The target is a protein adenylyltransferase from Methanocorpusculaceae, or possibly one domain of it.

Target sequence: MSIRQTVLETLEHEYPYLQERFGLVQLRLFGSVSRGEDSEESDIDLLYIFKPEYETYQNLFALHEYLTELFGRKVDLVSEEWSGERFLSVVLQDAVTCSAGGMA

Starting nanobody, numbered sequentially along the chain: EVQLVESGGGLVQAGESLRLSCAASGSLSNVLRWGWYRQPPGKQREGVAAITSSGREFYAESVKGRFAISKANAKNTVYLQMNSLRPEDTAVYYCKVIQQRKSYWGQGTQVTVSS

In silico complex, binder last:
């Protein structure tokens, strides 16, 4: 049915590596998967913030490749830092933030 | 099994253009992402451009504004238009396809840009 729990568990396990390899300050799950309202055709929607030295097209290219292979599913990466305030106020209501050892 | 075949490589002068093609043999269903990568002489393979099933495009900084990726879903083919070529673009260019359960690599096509 929903892949919400599977995605959350995978992100929990992977986050320390993602943080070290890709220089993530923040990664949050949002959208239909975060709400458990996803279909088989839904993207996995993620908000990201990179450390300044990792804010490059090459890093984003590589992160998207990694996550697409990890999940075997469409991934949409959205910059939290460059998103509009109104967009963020909506999506953060249901977003789940990654941390080592758990999701919140 | 899917096989990817790159074509369109060759020797060109700096400032010229080339168009690479990557055609898939077999049935490609549920493709998530097509990508172009290159391996310059004596260096590691690096990402160049990618396009998702939804049409979102990614580019390496060094090629943005000069290269354009596109796809023809009906032909199971992805293209890389390479404009304003430079000697540093000299590399073997590879195609990669990410499907739901497996990724495939092509065998590569040589691009050589002389000054």
């Amino acid at each position: 049915m929903s892949i919400r729990q599977t995605v959350l568990e995978t992100l929990e396990h992977e986050y320390p590596y993602l943080q070290e390899r890709f220089g993530l300050v923040q990664l949050r799950l949002f959208g239909s998967v975060s709400r458990g309202e996803d279909s088989e055709e839904s993207d996995i929607d993620l908000l990201y913030i990179f450390k300044p030295e990792y804010e490059t097209y090459q890093n984003l290219f590589a992160l998207h490749e990694y996550l697409t292979e990890l999940f075997g599913r469409k991934v949409d990466l959205v910059s939290e830092e460059w998103s509009g305030e109104r967009f963020l106020s909506v999506v953060l209501q249901d977003a789940v933030t990654c941390s080592a050892g758990g999701m919140a | 099994e899917v096989q990817l075949v790159e074509s369109g490589g060759g020797l060109v002068q700096a400032g010229e253009s080339l168009r690479l093609s990557c055609a898939a043999s077999g049935s490609l269903s549920n493709v998530l992402r097509w990508g172009w990568y290159r391996q310059p002489p004596g260096k590691q393979r690096e990402g160049v451009a990618a396009i998702t099933s939804s049409g979102r495009e990614f580019y390496a900084e060094s090629v943005k504004g000069r290269f354009a990726i596109s796809k023809a879903n009906a032909k199971n083919t992805v293209y890389l238009q390479m404009n304003s070529l430079r000697p540093e673009d000299t590399a073997v260019y590879y195609c990669k396809v990410i499907q739901q359960r497996k990724s495939y690599w092509g065998q590569g096509t040589q691009v050589t840009v002389s000054s």

All structures and binding effects described here are computed predictions, not measurements.

Do the binder replacements p.Leu32Ser, p.Tyr59Trp and p.Ile98Lys together weaken or strengthen predicted binding? They weaken it greatly. In the starting design, Leu32 in CDR1 rests against target Thr68, Gly72, Arg73 and Lys74, Ile98 in CDR3 lies on target Thr68 and Glu69, and Tyr59 in CDR2 grazes target Tyr57. The mutant cannot be placed reliably. Making two hydrophobic contact residues polar may be costly, but no single replacement can be blamed.

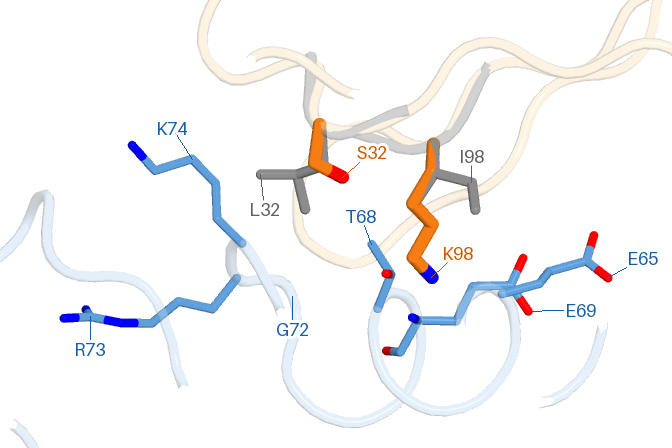
p.Ile98Lys and p.Leu32Ser are laid onto the earlier pose near target Thr68, Glu69 and Lys74, with old side chains gray, new ones orange and target residues blue. Only one of the repeated predictions is pictured each time, with dashes for its possible hydrogen bonds; a bond that most other predictions lack is treated as absent in the text.

If we introduce p.Leu28Thr, p.Arg33Tyr and p.Ser54Asn into the starting design, does predicted binding go down? Yes, it drops steeply. Binder Leu28 and Ser54 have no lasting contacts, but Arg33 in CDR1 hydrogen-bonds to target His64 and the backbone of Phe61 while leaning on Glu65. No dependable binding mode emerges, and losing the arginine is the likeliest cause.

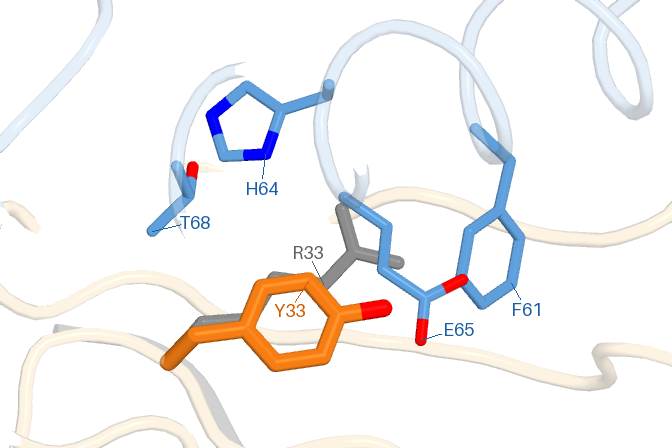
p.Arg33Tyr is shown with target Phe61, His64, Glu65 and Thr68.

Do p.Thr52Asn, p.Tyr59Trp and p.Ser103Arg push the expected affinity up or down? Down, a long way. The binder's Thr52 and Tyr59 only brush target His64 and Tyr57, respectively, while Ser103 in CDR3 hydrogen-bonds to target Glu69. Arginine could in principle pair with that glutamate, yet the mutant's position is uncertain. All three side chains grow, so crowding is possible. The starting design stays.

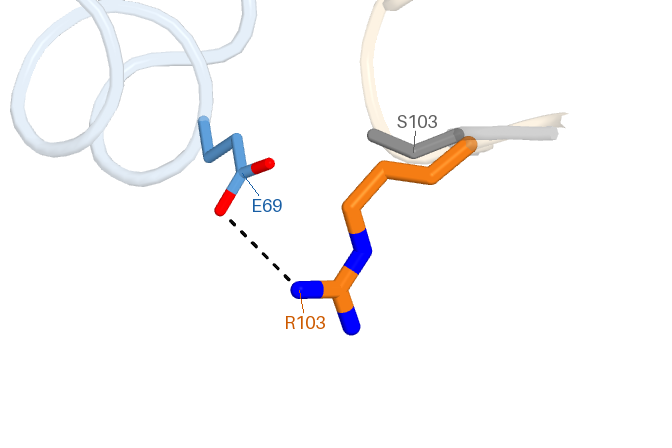
p.Ser103Arg is shown with target Glu69.

In predicted binding, is the p.Gln100Gly mutant an improvement or a regression over the best design so far? An improvement. Binder Gln100 in CDR3 skims target Gly72, and the glycine skims both Thr68 and Gly72. Such faint contacts do not explain the gain; perhaps removing the side chain lets the loop settle more comfortably. This mutant becomes the best design so far, and Gly100 is carried forward.

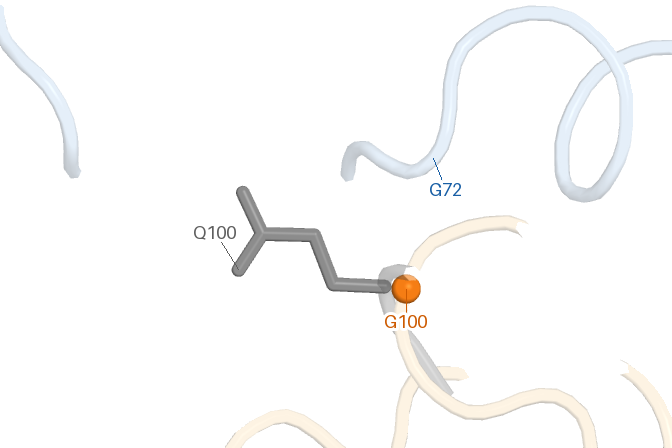
p.Gln100Gly is shown with target Gly72.

Is p.Ser53Lys likely to strengthen binding? No, it is predicted to weaken it. The binder's Ser53 in CDR2 hardly reaches target Lys74, whereas the new lysine lies against it. That added contact brings two positive side chains together, which may outweigh any benefit from packing. Ser53 stays.

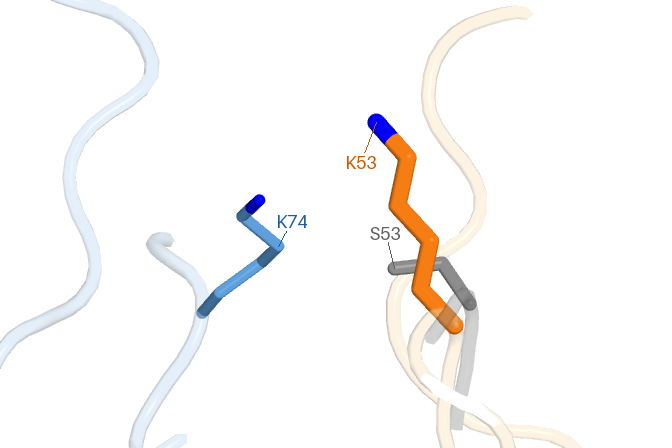
p.Ser53Lys is shown with target Lys74.

Do p.Arg33His, p.Gly100Ser and p.Ser103His strengthen or weaken the modelled complex? They weaken it severely. In the best design so far, Arg33 bonds to the backbone of target Phe61 and rests on Glu65, Gly100 sits lightly by target Thr68 and Gly72, and Ser103 bonds to target Glu69. The mutant has no trustworthy placement. Histidine lacks arginine's reach and is mostly uncharged, though either CDR3 replacement could contribute too.

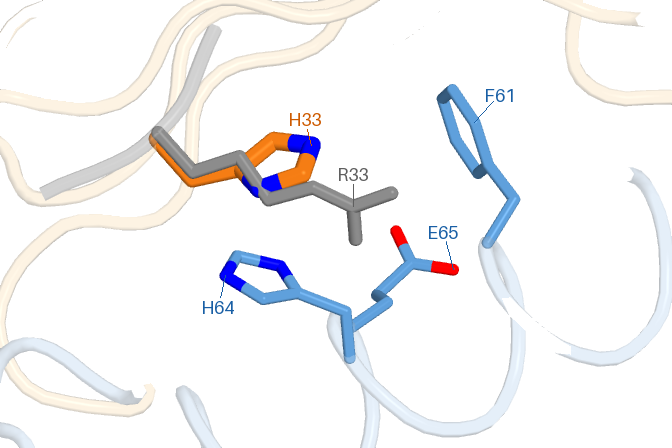
p.Arg33His is shown with target Phe61, His64 and Glu65.

Does p.Glu57Leu weaken or strengthen binding to the target? Neither; the prediction is about steady. Binder position 57 in CDR2 makes no persistent target contact with either side chain, which probably explains its tolerance. Elsewhere, framework Ala60 leaves target Gln58 at no apparent cost. The replacement is not kept.

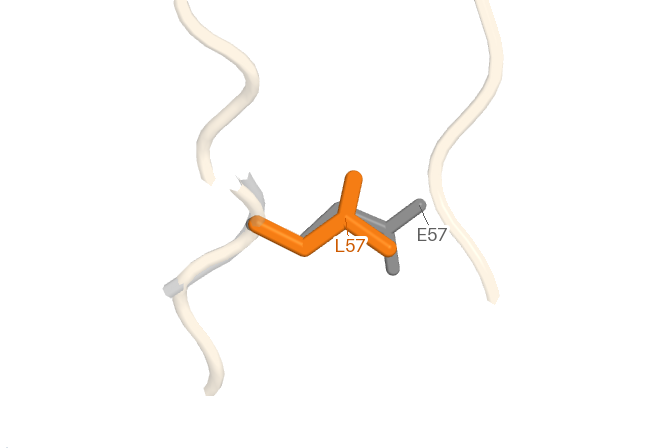
p.Glu57Leu is shown with no target residue close enough to be drawn.

If we introduce p.Arg33Tyr alone, does predicted binding go down? Yes, sharply. The binder's arginine bonds to the backbone of target Phe61 and lies on Glu65; with tyrosine, the complex is no longer well defined. This replacement is thus damaging without its earlier companions. A rigid, neutral ring seems a poor substitute for a flexible, positive hydrogen-bond donor beside an acidic residue.

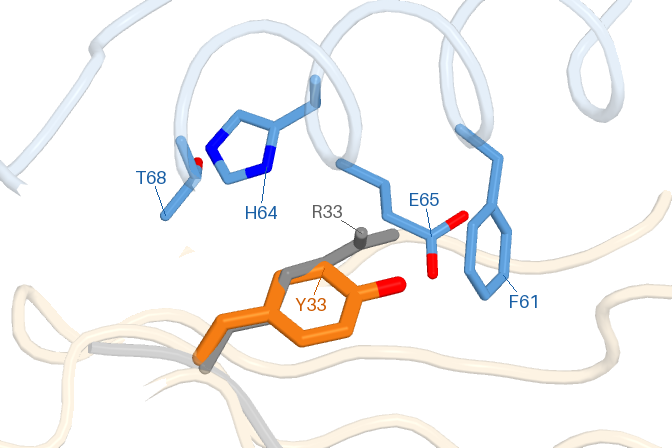
p.Arg33Tyr is shown beside target Phe61, His64, Glu65 and Thr68.

Does p.Leu32Glu move the binder's expected affinity up or down? Far down. Binder Leu32 covers target Thr68 and the loop from Gly72 to Lys74, and the glutamate mutant finds no convincing fit. Target Arg73 and Lys74 might seem to invite an acid, but the leucine probably uses their backbone and nonpolar carbons, where shielding a charge from water would be costly.

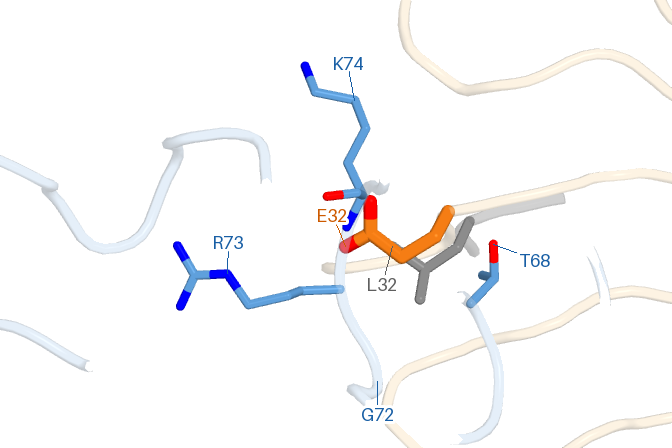
p.Leu32Glu is shown with target Thr68, Gly72, Arg73 and Lys74.

Is the p.Gly100Tyr mutant a predicted improvement or regression over the best design so far? A large regression. Binder Gly100 makes only glancing contact with target Thr68 and Gly72, and with tyrosine the binding geometry becomes unreliable. There may be too little room for a ring where the target's helix gives way to a loop.

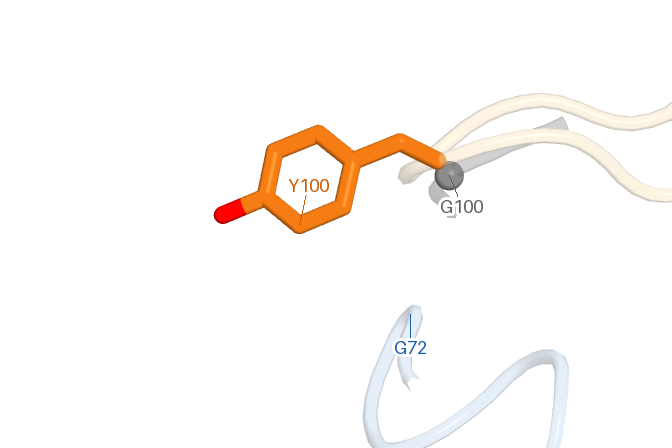
p.Gly100Tyr is shown with target Gly72.

Is p.Gly100Ile likely to strengthen binding? No, it is expected to weaken it greatly. The binder glycine's light touch on target Thr68 and Gly72 again gives way to an unresolved complex. Isoleucine branches next to the backbone and may restrict the CDR3 turn. Glycine, glutamine and these bulky hydrophobic residues together suggest that the position favors smallness and flexibility.

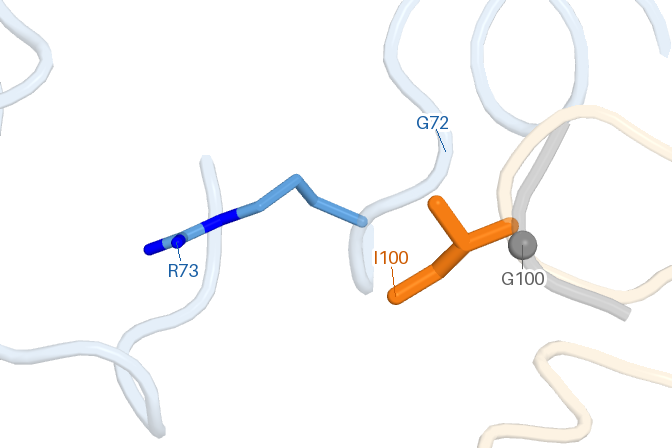
p.Gly100Ile is laid onto the earlier pose near target Gly72 and Arg73.

Does p.Phe58Ser strengthen or weaken the computed complex? It weakens it substantially. Binder Phe58 in CDR2 nestles against target Leu60, Phe61 and His64, whereas serine only grazes target Tyr57 and Phe61.

The surrounding contacts shift as well. Binder Arg33 now rests on target Phe61, the backbone of binder Gly47 bonds to target Gln58, and binder Ala60 moves from Gln58 to Tyr57. Meanwhile, binder Arg56 loses its bond to the backbone of target Leu77, and binder Glu61 leaves target Tyr57. The gains apparently cannot replace an aromatic ring on this largely hydrophobic helix face.

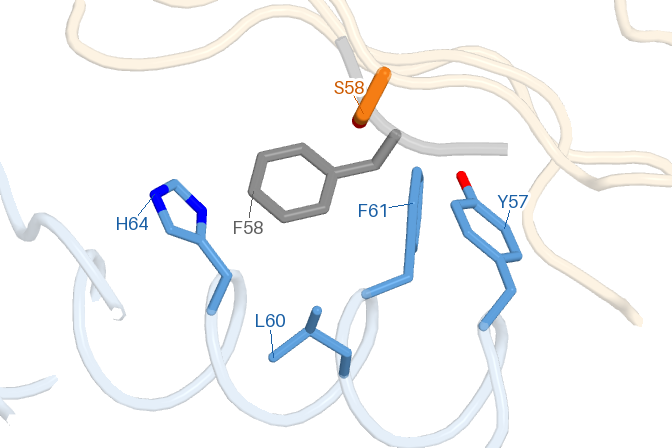
p.Phe58Ser is shown with target Tyr57, Leu60, Phe61 and His64.

Does p.Arg33Asn weaken or strengthen predicted binding? It weakens it heavily. The binder arginine's contacts with target Phe61 and Glu65 give way to an uncertain arrangement. Asparagine can donate hydrogen bonds, but it is short and neutral, which suggests that polarity is insufficient here without length or charge.

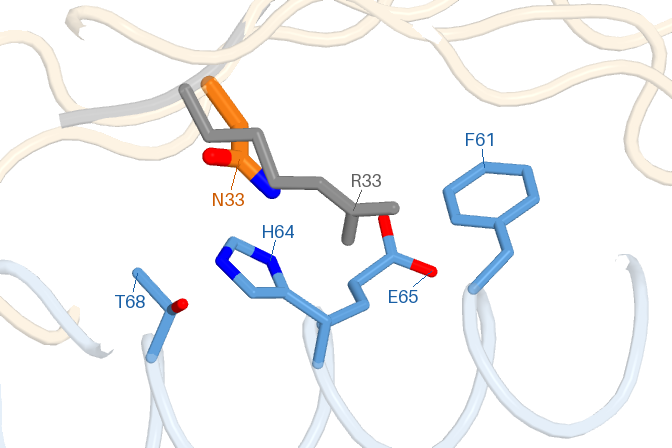
p.Arg33Asn is shown with target Phe61, His64, Glu65 and Thr68.

If we make p.Arg33Gln, p.Thr52Ala and p.Tyr59His together, does predicted binding fall? Yes, by a wide margin. Binder Gln33 hydrogen-bonds to target His64 but lacks arginine's contacts with Phe61 and Glu65. Binder Ala52 brushes His64 as threonine does, His59 adds a faint touch on target Phe61 to that on Tyr57, and Ala60 leaves target Gln58. The other position 33 mutants make the lost arginine the main suspect, though it is not isolated here.

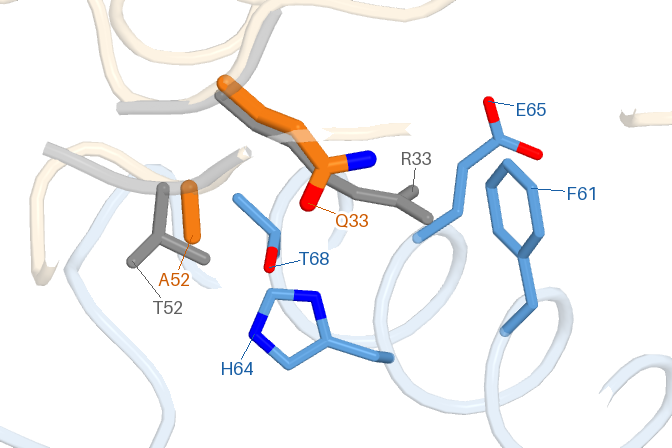
p.Arg33Gln and p.Thr52Ala are shown with target Phe61, His64, Glu65 and Thr68.

Do p.Arg33His, p.Lys96Tyr and p.Arg101Tyr drive the expected affinity up or down? Steeply down. Besides Arg33 and its hold on target Phe61 and Glu65, the binder gives up Lys96 in CDR3, which forms salt bridges with target Glu65 and Glu69, and Arg101, which skims target Glu69 through Gly72. No credible complex results. Removing so much positive charge opposite an acidic helix is a plausible collective cause.

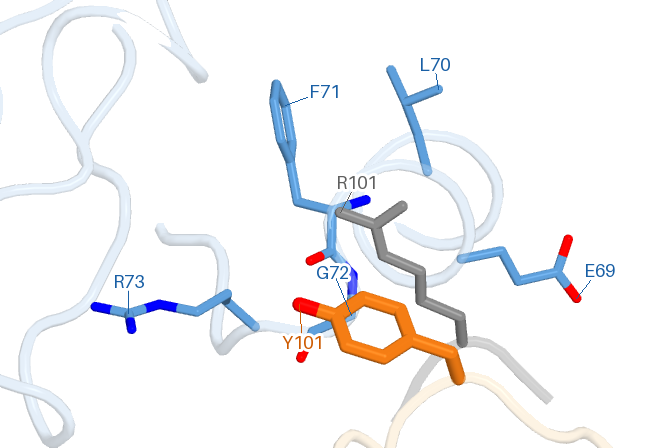
p.Arg101Tyr is laid onto the earlier pose near target Glu69, Leu70, Phe71, Gly72 and Arg73.

Is the mutant with p.Thr52Ser, p.Phe58Thr and p.Arg101His predicted to improve on the best design so far or to regress? It regresses greatly. Binder Thr52 and Arg101 make only marginal contacts, with target His64 and the stretch from Glu69 to Gly72, while Phe58 covers target Leu60, Phe61 and His64. The mutant's orientation is left in doubt. Losing the ring could suffice, judging by p.Phe58Ser, but the effects cannot be separated.

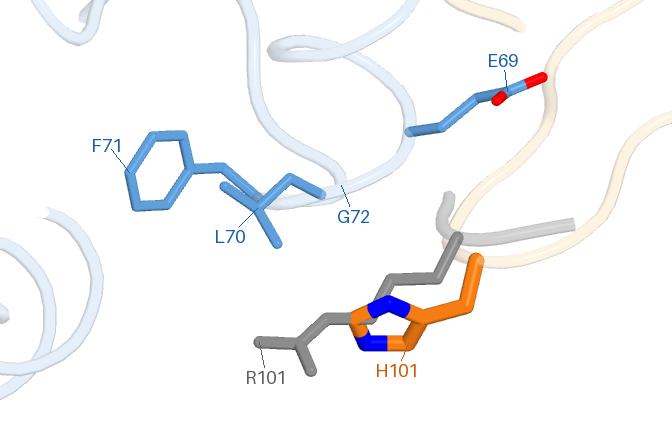
p.Arg101His is laid onto the earlier pose near target Glu69, Leu70, Phe71 and Gly72.

Is p.Thr52His likely to strengthen binding? No, it is predicted to weaken it considerably. Binder Thr52 in CDR2 just reaches target His64, while histidine presses on His64 and Lys74 and bonds to the backbone of Val75. Binder Arg33 also gains packing on target Phe61, and the backbone of binder Gly47 bonds to target Gln58, which binder Ala60 leaves. These richer contacts do not explain the decline; the ring may fit only with strain.

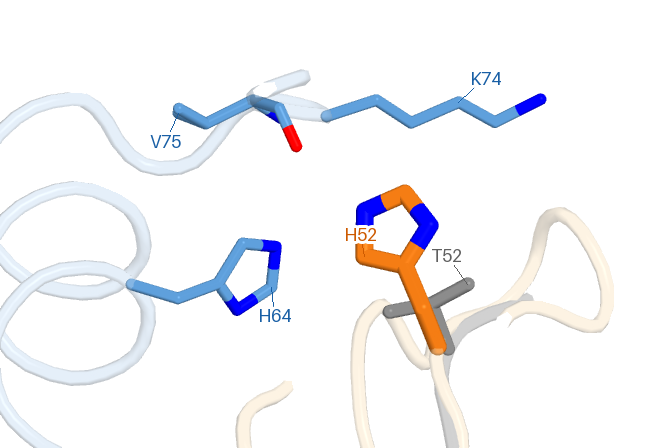
p.Thr52His is shown with target His64, Lys74 and Val75.

Does p.Leu32Asp strengthen or weaken the modelled complex? It weakens it drastically. Binder Leu32 lies across target Thr68, Gly72, Arg73 and Lys74, and the aspartate mutant cannot be positioned with any assurance. Both acids now give the same result, supporting the inference that nonpolar packing matters more here than pairing with nearby positive charges.

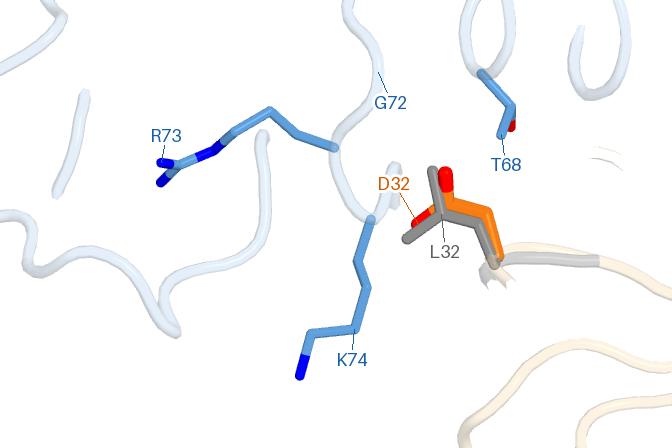
p.Leu32Asp is laid onto the earlier pose near target Thr68, Gly72, Arg73 and Lys74.

Do p.Thr52Ala, p.Ser54Asn and p.Arg56Asn, all in CDR2, weaken or strengthen predicted binding? They strengthen it. Binder Ala52 keeps threonine's faint contact with target His64. Where Ser54 has no regular partner, Asn54 hydrogen-bonds to target Asp43 and the backbone of Val75. Binder Arg56 has a salt bridge to target Asp76 and a bond to the backbone of Leu77; Asn56 trades these for a hydrogen bond to Asp76.

Short amides may suit this strand and its neighboring loop, but no replacement earns the credit alone. Ala52 and Asn54 each appear earlier in weaker mutants, both of which lack Arg33. All three replacements are kept.

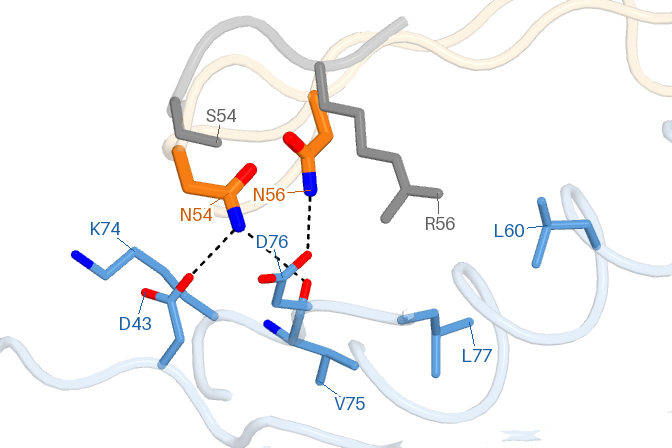
p.Arg56Asn and p.Ser54Asn are shown with target Asp43, Lys74, Val75, Asp76 and Leu77.

This mutant is the best design overall. It carries p.Thr52Ala, p.Ser54Asn, p.Arg56Asn and p.Gln100Gly, has a confidently modelled interface and is predicted to bind far better than the starting design.

Final sequence: EVQLVESGGGLVQAGESLRLSCAASGSLSNVLRWGWYRQPPGKQREGVAAIASNGNEFYAESVKGRFAISKANAKNTVYLQMNSLRPEDTAVYYCKVIQGRKSYWGQGTQVTVSS

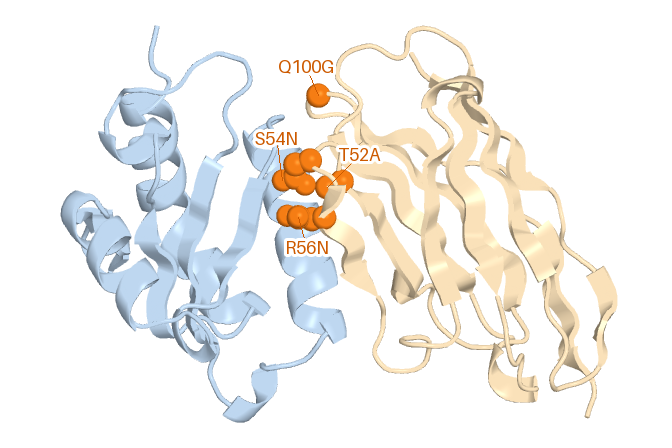
The whole final complex is shown with the target pale blue, the binder pale orange and the side chains that differ from the start as orange spheres.

The predictions favor a binder that covers the target's helix with hydrophobic side chains and meets its glutamates with positive ones. The clearest preferences are for binder Arg33, long and charged, at target Phe61, His64 and Glu65; binder Phe58, aromatic, on target Leu60, Phe61 and His64; and binder Leu32, nonpolar, against target Thr68, Gly72 and Arg73.

Binder Lys96, Ile98 and Ser103 supply charge, packing and a hydrogen bond around target Glu65 and Glu69, though none is tested alone. Untested support comes from binder Tyr37 and Ala50 at target Phe61, and from binder Glu61 and Lys64 at target Tyr57. At the edges, the predictions favor glycine at binder position 100 and, as a set, Ala52 with Asn54 and Asn56 facing target Asp43, Val75 and Asp76.

On the binder, they argue against replacing Arg33, shrinking Phe58, or placing an acid at 32, histidine at 52, lysine at 53 or a bulky hydrophobic residue at 100, even where a replacement adds contacts.